# Binding the Asp37–Ser38–Leu39 corner of a polyketide synthase carrier domain

The difficulty with this site is that it is greasy and polar at once. The target is the carrier domain of probable polyketide synthase 8/35 from Dictyostelium discoideum. Its exposed helix offers Leu39 and Val42 as a small hydrophobic patch, but Asp37 and Ser38 sit at one end, Lys45, Asn46 and Asp49 at the other, and a flexible-looking loop (Gly35, Ala36) runs alongside. In carrier domains, the serine of this motif is typically where the phosphopantetheine arm is attached. A binder has to cover the patch without leaving the polar neighbours unsatisfied.

Target sequence: IGNKNIDELFIEKVSELFSTDQSRINKNLRLIDYGADSLIIVQLKNWIDKEIGINLITIKQLQNNTINISIKMILNSL

The binder is a 79-residue minibinder that uses two helices. In the starting model, helix 1 brings Ala18 and Asp22 to the target's Ser38. Helix 2 sets Leu43, Phe44 and Leu47 over Leu39 and Val42, with Lys40 near Asp37 at one end and Asn51, Arg54 and Asn55 near Asp49 at the other.

Starting binder sequence: SEEEEEEVEEALEDILDALDTDIDYYRRKGGKDLEELKRKALLFIELVKVNLRRNGFSDEQIEAIMKAAKEFVERKLKQ

Backbone model:
Amino acid sequence: IGNKNIDELFIEKVSELFSTDQSRINKNLRLIDYGADSLIIVQLKNWIDKEIGINLITIKQLQNNTINISIKMILNSL
Amino acid sequence: SEEEEEEVEEALEDILDALDTDIDYYRRKGGKDLEELKRKALLFIELVKVNLRRNGFSDEQIEAIMKAAKEFVERKLKQ
Repeated sequence: IGNKNIDELFIEKVSELFSTDQSRINKNLRLIDYGADSLIIVQLKNWIDKEIGINLITIKQLQNNTINISIKMILNSL
Repeated sequence: SEEEEEEVEEALEDILDALDTDIDYYRRKGGKDLEELKRKALLFIELVKVNLRRNGFSDEQIEAIMKAAKEFVERKLKQ
């Protein structure tokens, strides 16, 4: 876990929330394109705040941006 | 202060937008189980409370946000 970078951690969590394999995650899609509702989004937001950093990305940003853009926003906020 | 008021308003706006989107989507898909919809909305609000506390909002601010969100759910479900 100390060897994983943030994009690997993010993708791992997303795959866990959708109960799918990491290899099936298309980073060019939004979470809502996978059918994420607000419950899934807020669970992901809470995990980011807890494990990566407080308030690095908003619920609205997670909903409206692709996975790649969301990761970039998190990294730029560090 | 104005900065604190802006932060509370931004948080509330995000919460209401999410609730509005979820409720509208459920209804556009033909969903009519208001108890299920209310249960899901209230669960979302509880998870948001955790987020707000972790993000440093005061108990007073959190209470105000939770009250406004619950009132919004009630109004939206009456439509």

Everything here, structures and outcomes alike, is computed; nothing was measured in an assay. Each variant is compared with the incumbent, meaning the best design so far.

## Ser38 and the far end of helix 2

Against the incumbent, aspartate 22 to serine, lysine 40 to serine and leucine 43 to isoleucine together likely lose on binding. In the incumbent, binder Asp22 hydrogen-bonds to Ser38 through both its side chain and its backbone, Lys40 forms a salt bridge with Asp37, and Leu43 rests against Leu39. The model finds no reliable placement for the three replacements. Losing two charged side chains beside polar target residues is a plausible cause, but this variant cannot divide the blame. The incumbent stays.

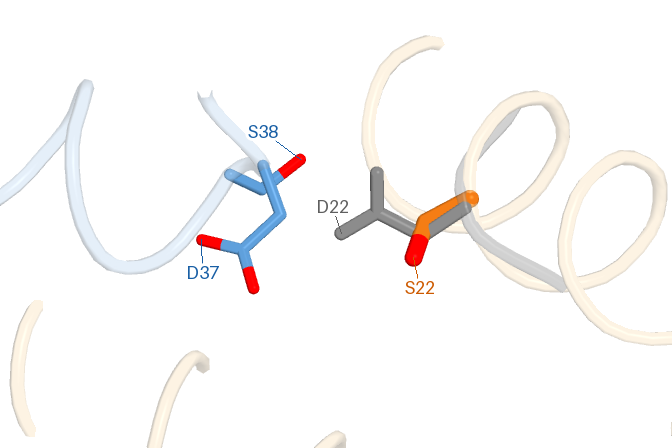
Aspartate 22 to serine near the target's Asp37 and Ser38, with the variant laid onto the earlier design's pose; the old side chain is gray, the new one orange and the target's residues blue. In every panel, a dashed line is a polar contact in that particular model; the text counts only contacts that most of the models share.

Asparagine 55 to serine in the binder, when compared with the incumbent, produces roughly equivalent predicted binding. The original Asn55 hydrogen-bonds to the target's Asp49 and touches its Ile54 and Asn55. Ser55 keeps only a hydrogen bond, now to the target's Asn55. Nearby, Leu47 picks up Leu39 while Asn51 lets go of Asn46, so small gains and losses may cancel. The edit is not carried forward.

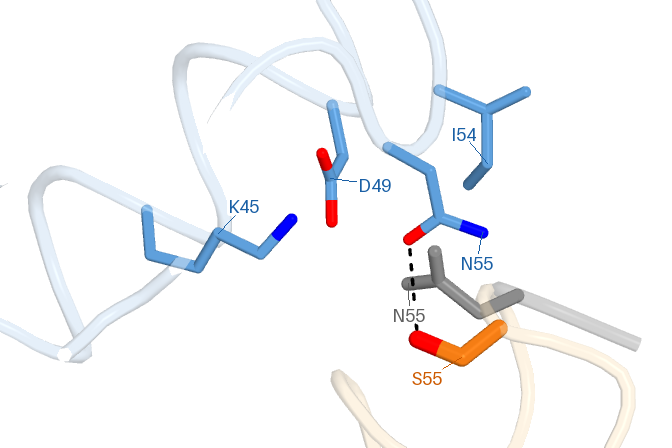
Asparagine 55 to serine in the binder, beside the target's Lys45, Asp49, Ile54 and Asn55.

The alanine 18 to glutamate variant is predicted to bind the target far worse. Ala18 sits on helix 1, where its backbone hydrogen-bonds to Ser38. With glutamate there, the modelled interface can no longer be trusted. The likely problem is size and charge: a long acidic side chain replaces a methyl group at a close contact, with Asp37 nearby. Alanine stays.

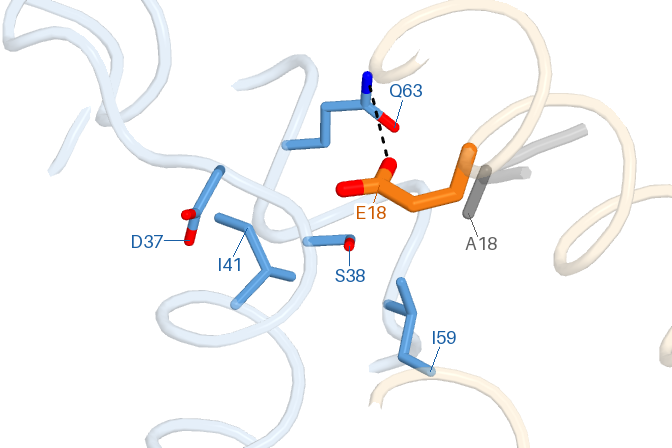
Alanine 18 to glutamate in the binder, with the target's Asp37, Ser38, Ile41, Ile59 and Gln63.

Against the incumbent, aspartate 22 to lysine likely loses on binding, and by a large margin. The aspartate's paired hydrogen bonds to Ser38 have no dependable counterpart in the lysine model. Lysine might look attractive next to Asp37, but it is longer and reverses the charge, so it is a poor stand-in for a short acidic side chain that already bonds with the serine. Asp22 remains.

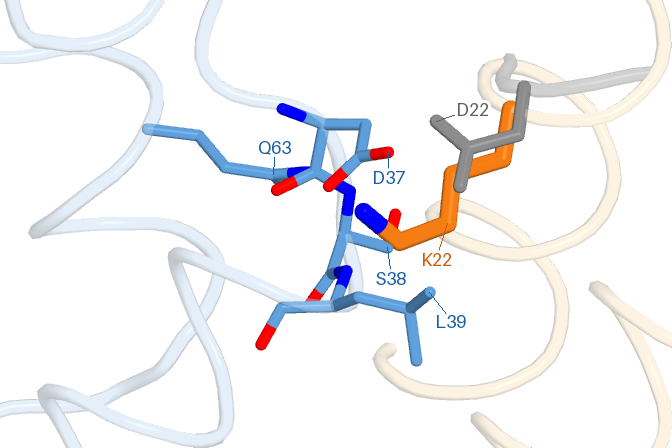
Aspartate 22 to lysine near the target's Asp37, Ser38, Leu39 and Gln63, with the variant laid onto the earlier design's pose.

Aspartate 22 to serine in the binder, this time alone, produces looser predicted binding when compared with the incumbent. It isolates one edit from the earlier triple: the serine is enough for a loss without any help from positions 40 and 43. Serine is polar but shorter and uncharged, and the model shows no dependable replacement for the aspartate's bonds to Ser38. The incumbent is unchanged.

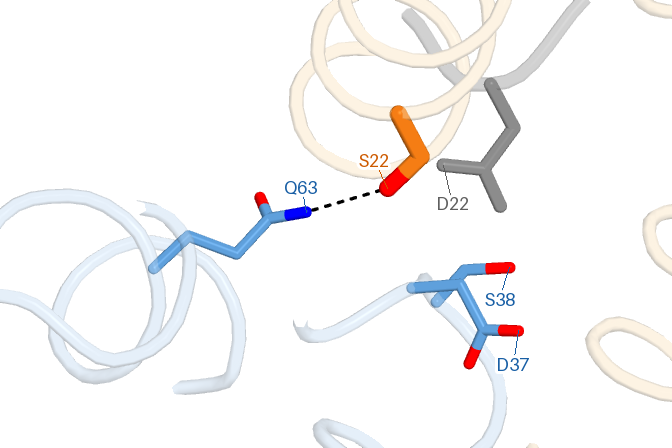
Aspartate 22 to serine as a single edit, with the target's Asp37, Ser38 and Gln63.

## The Leu39–Val42 patch and its neighbouring loop

The variant with leucine 43 to aspartate and phenylalanine 44 to tyrosine is predicted to bind the target better. Both positions sit on helix 2 over the patch, and both keep their contacts: Asp43 still touches Leu39, and Tyr44 still covers Ser38, Leu39 and Val42. Leu47 adds Leu39 and Gln43, while Asn51 loses its contacts with Lys45, Asn46 and Asp49. One reading is that more polar side chains suit a patch with so many polar neighbours, though the pair arrives together and neither edit can claim the gain. Both join the incumbent.

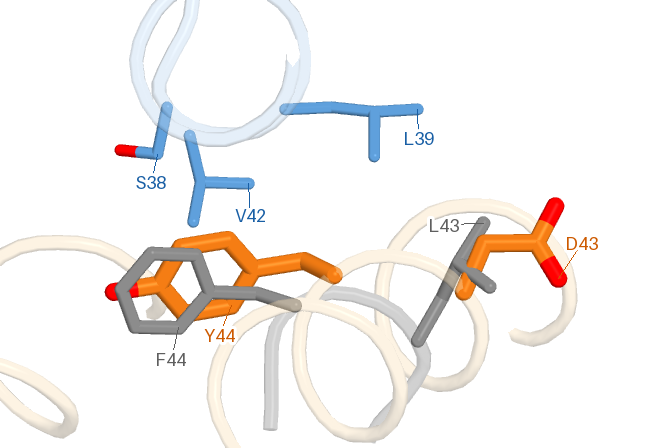
Leucine 43 to aspartate and phenylalanine 44 to tyrosine in the binder, over the target's Ser38, Leu39 and Val42.

Against the new incumbent, tyrosine 25 to arginine likely wins on binding. Tyr25, on helix 1, has no steady contact with the target. Arg25 reaches the loop, where its side chain hydrogen-bonds to the backbone of Ala36. Asp22 also comes into contact with Asp37, while Leu47 gives up Leu39 and Arg54 gives up a bond to the backbone of Asn46. This is a single edit, so the gain belongs to it, probably because a long, positively charged side chain suits an exposed loop backbone next to an aspartate. Arg25 is carried forward.

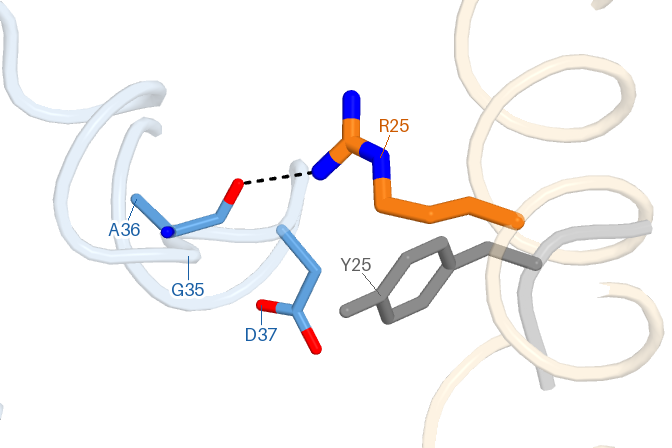
Tyrosine 25 to arginine in the binder, with the target's Gly35, Ala36 and Asp37.

Aspartate 14 to glutamate, tyrosine 44 to glutamate and asparagine 51 to proline in the binder, when compared with the incumbent, produce much looser predicted binding. Before the edits, Asp14 forms a salt bridge with Lys60, Tyr44 covers the patch and Asn51 touches Ile59. Afterwards, none of the three has a believable position. Proline tends to disrupt a helix, which could upset everything helix 2 carries, but the other two edits may contribute. All three are dropped.

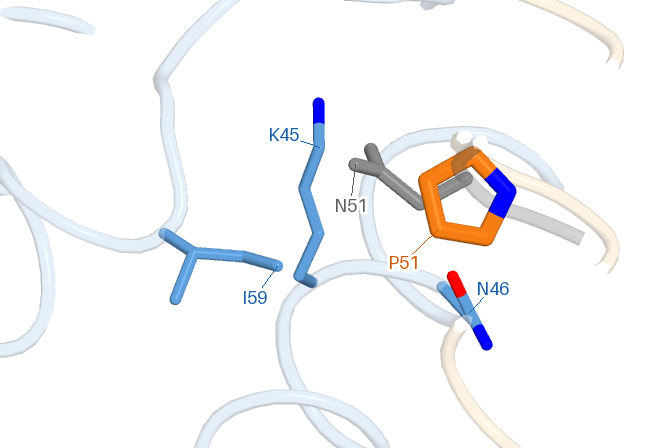
Asparagine 51 to proline near the target's Lys45, Asn46 and Ile59, with the variant laid onto the earlier design's pose.

The variant with threonine 21 to phenylalanine, lysine 40 to arginine and leucine 47 to asparagine is predicted to bind the target better. Thr21 has no steady contact, whereas Phe21 meets the target's Ile32. Arg40 keeps the salt bridge with Asp37 and also touches Leu39. Asn47 holds on to Val42 and its backbone hydrogen bond to Asn46, but loses Gln43. There is one apparent cost: Asp22 now sits close to the like-charged Asp37. The added hydrophobic contact at Ile32 may help, but the three edits cannot be separated. All three join the incumbent.

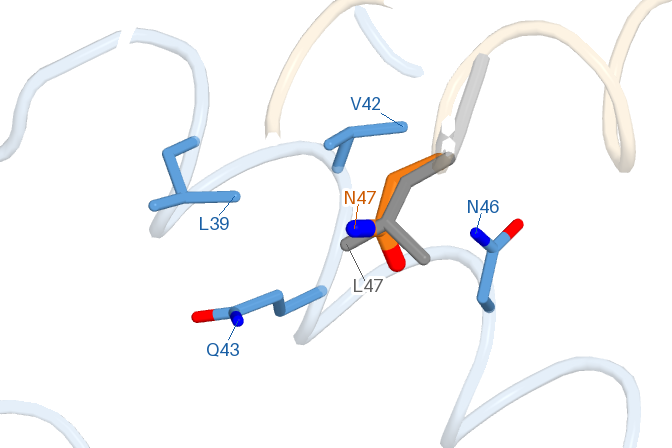
Leucine 47 to asparagine in the binder, with the target's Leu39, Val42, Gln43 and Asn46.

## The Asn46–Asp49 side and the Ile32 contact

Against this incumbent, lysine 29 to leucine, tyrosine 44 to phenylalanine and asparagine 51 to serine together likely lose on binding. Residue 29 has no steady target contact before or after. Phe44 covers the same three residues as Tyr44, and residue 51 has only marginal contact either way, with Ser51 no longer reaching Ile59. The contacts do not explain the drop. The incumbent stays.

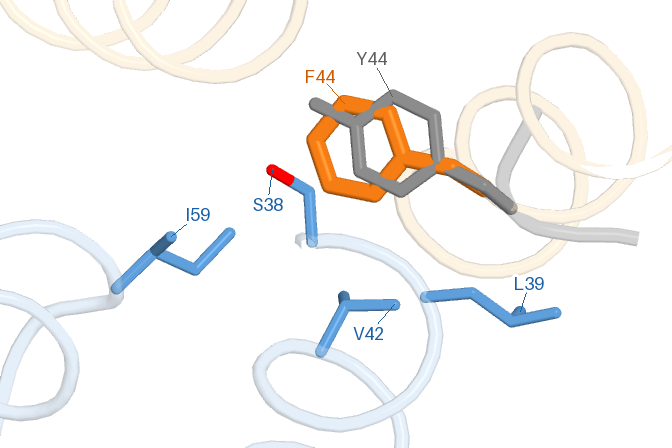
Tyrosine 44 to phenylalanine in the binder, with the target's Ser38, Leu39, Val42 and Ile59.

Arginine 54 to asparagine in the binder, when compared with the incumbent, produces roughly equivalent predicted binding. Arg54 forms a salt bridge with Asp49, and the shorter, neutral Asn54 touches Ile54 instead. That a whole salt bridge can go at so little predicted cost suggests that it contributes little here. Arg54 is kept.

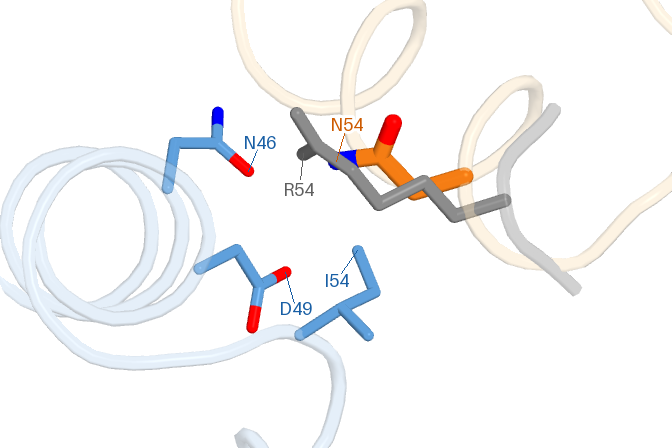
Arginine 54 to asparagine in the binder, with the target's Asn46, Asp49 and Ile54.

The valine 50 to isoleucine variant is predicted to bind the target about as well. Both side chains rest against Asn46, and the extra carbon finds no new partner. A slightly larger greasy group has little to gain from a polar neighbour, which fits the tie. Val50 stays.

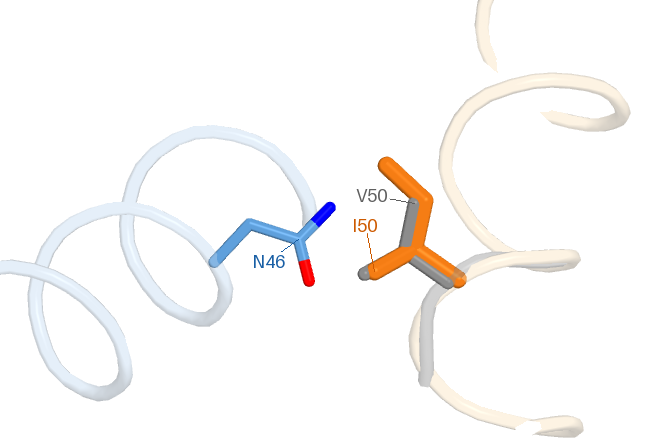
Valine 50 to isoleucine in the binder, next to the target's Asn46.

Against the incumbent, phenylalanine 21 to leucine with arginine 54 to alanine likely loses on binding, heavily. Phe21's contact with Ile32 and Arg54's salt bridge with Asp49 both lack a credible successor. Since asparagine at 54 costs almost nothing, suspicion leans towards losing the aromatic ring at 21. Alanine is not asparagine, though, so the case stays open. Neither edit is kept.

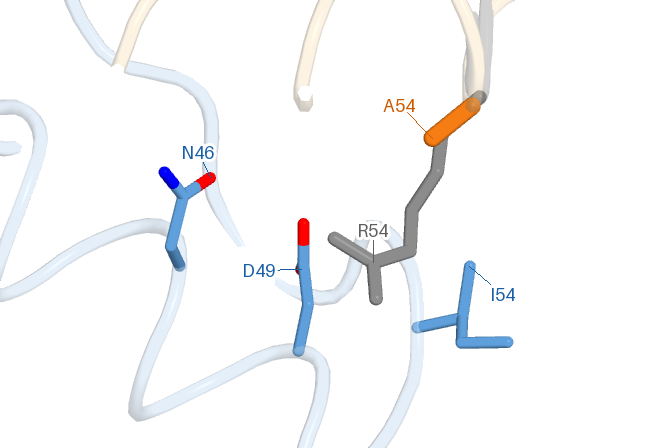
Arginine 54 to alanine near the target's Asn46, Asp49 and Ile54, with the variant laid onto the earlier design's pose.

Asparagine 51 to glutamine in the binder, when compared with the incumbent, produces roughly equivalent predicted binding. On paper it looks like an upgrade: Asn51 only grazes the target, while the longer Gln51 hydrogen-bonds to Lys45, Asn46 and Asp49. Phe21, however, loses its contact with Ile32 in this model, which may offset the gain. Asn51 stays.

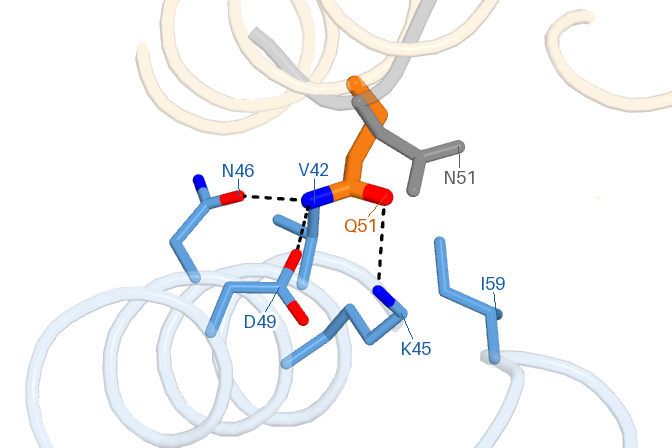
Asparagine 51 to glutamine in the binder, with the target's Val42, Lys45, Asn46, Asp49 and Ile59.

## Tyr44 and the helix 1 contacts

The variant with tyrosine 44 to phenylalanine and asparagine 51 to serine is predicted to bind the target worse. This is the earlier triple without leucine 29, so that edit is not needed for a loss. Phe44 again covers Ser38, Leu39 and Val42, and Ser51 even gains a backbone hydrogen bond to Asn46. Arg54's salt bridge with Asp49 disappears, but the asparagine 54 variant implies that this alone costs little. The contacts leave the result unexplained, and both edits are dropped.

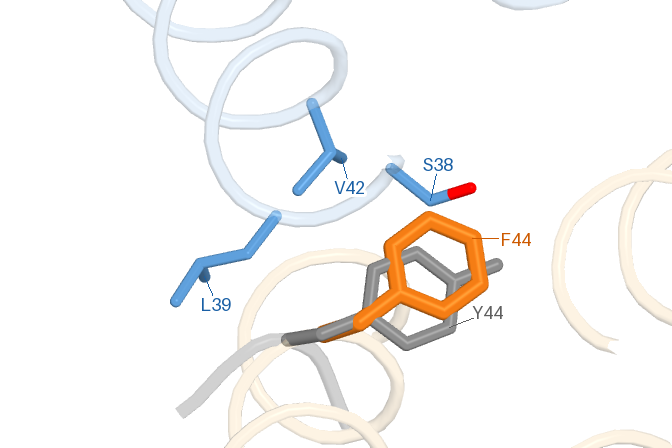
Tyrosine 44 to phenylalanine in the binder, over the target's Ser38, Leu39 and Val42.

Against the incumbent, aspartate 43 to glutamate with tyrosine 44 to phenylalanine likely loses on binding. Glu43 still touches Leu39 and Phe44 still covers its three residues, so the contact list is again silent. Phenylalanine at 44 has now accompanied three losses, with different partners. That hints that the tyrosine hydroxyl matters at this partly polar site, but phenylalanine has not been tried alone on this incumbent. Asp43 and Tyr44 stay.

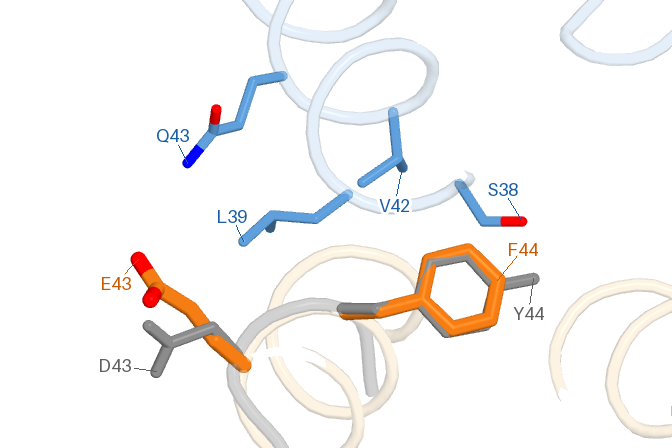
Aspartate 43 to glutamate and tyrosine 44 to phenylalanine in the binder, with the target's Ser38, Leu39, Val42 and Gln43.

Aspartate 14 to threonine, tyrosine 44 to lysine and asparagine 51 to tyrosine in the binder, when compared with the incumbent, produce much looser predicted binding. Asp14's salt bridge with Lys60 and Tyr44's cover of the patch are both lost from any model worth trusting. A charged, non-aromatic lysine is a poor match for Leu39 and Val42, which may be part of the reason, though the edits come as a set. None is kept.

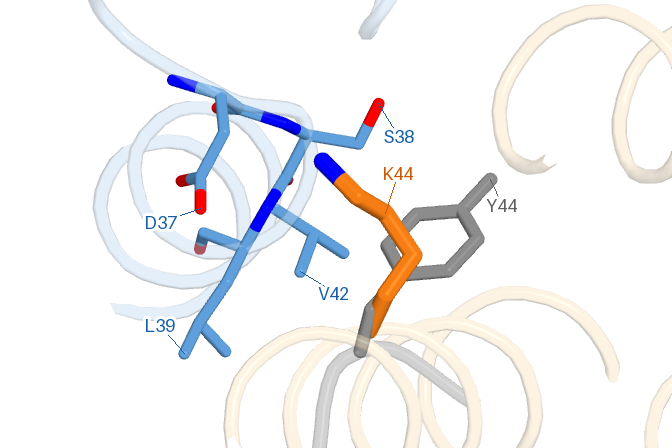
Tyrosine 44 to lysine near the target's Asp37, Ser38, Leu39 and Val42, with the variant laid onto the earlier design's pose.

The variant with aspartate 14 to methionine, alanine 18 to glutamine and arginine 25 to lysine is predicted to bind the target far worse. The incumbent's Asp14 pairs with Lys60, Ala18 lightly touches Ser38, and Arg25's side chain hydrogen-bonds to the backbone of Gly35 and Ala36. None of the new side chains can be placed with confidence. Extra bulk at 18 is a reasonable suspect, given the glutamate result there, but the other two edits also remove good contacts. The incumbent stands.

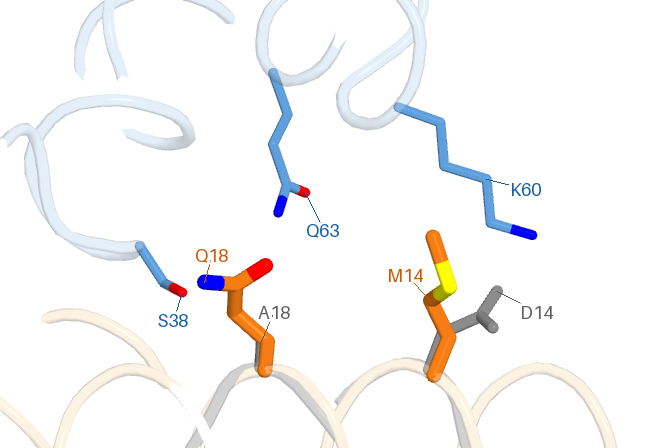
Aspartate 14 to methionine and alanine 18 to glutamine near the target's Ser38, Lys60 and Gln63, with the variant laid onto the earlier design's pose.

Against the incumbent, aspartate 22 to serine likely loses on binding, this time by a large margin. Asp22 sits near the like-charged Asp37, so removing its charge might seem helpful. Yet it also hydrogen-bonds to Ser38 through side chain and backbone, and serine again shows no dependable substitute. The bonds to Ser38 probably outweigh the repulsion. Asp22 stays.

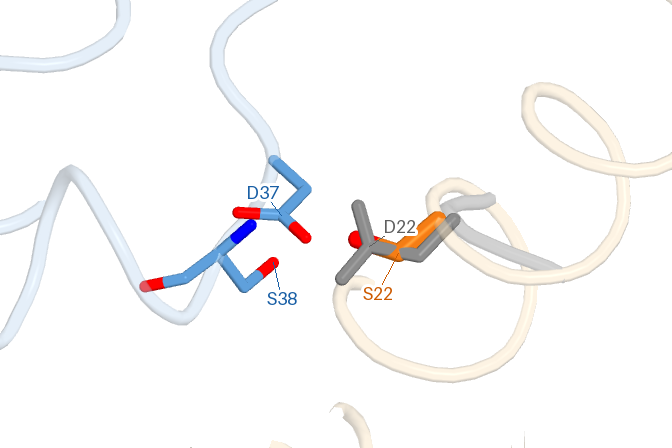
Aspartate 22 to serine near the target's Asp37 and Ser38, with the variant laid onto the earlier design's pose.

## The best design and what this target wants

The overall best is the design carrying phenylalanine 21, arginine 25, arginine 40, aspartate 43, tyrosine 44 and asparagine 47. It is predicted to bind far better than the start, with a confidently modelled interface.

Final binder sequence: SEEEEEEVEEALEDILDALDFDIDRYRRKGGKDLEELKRRALDYIENVKVNLRRNGFSDEQIEAIMKAAKEFVERKLKQ

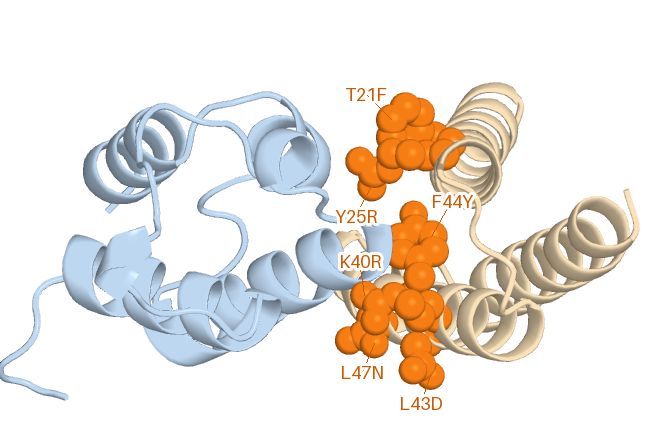
The whole final complex, with the target pale blue, the binder pale orange and the side chains that differ from the start shown as orange spheres.

The predictions favor a binder that treats Ser38 as the anchor. Position 22 wants aspartate: serine loses on two different backgrounds and lysine loses badly. Position 18, beside it, wants to stay small. Glutamate alone is heavily penalised there, and glutamine fares no better in company.

For the loop, the predictions favor arginine at 25, the clearest single gain. Lysine there appears only in a losing set, so its own effect is unknown. At position 40, a positive charge facing Asp37 makes sense, and arginine arrives in a winning set.

Over Leu39 and Val42, they favor an aromatic residue at 44, with tyrosine probably better than phenylalanine. Glutamate and lysine at 44 both appear in heavy losses, always with other edits. Aspartate at 43 and asparagine at 47 show that this patch need not be covered by grease alone, though each came in with partners. Phenylalanine at 21, reaching Ile32, looks useful on similarly shared evidence.

The Asp49 side is more forgiving. Positions 50, 51, 54 and 55 each accept a mild substitution with little predicted change, so added contacts there are a weak reason to prefer a design. Proline at 51 is best avoided on general helix chemistry. Asp14, paired with Lys60, is worth keeping, since every set that changes it loses heavily, even though it was never tested alone.

The broader lesson is to keep the short acidic anchor at Ser38, leave room around it, and cover the greasy patch with side chains that also tolerate polar company.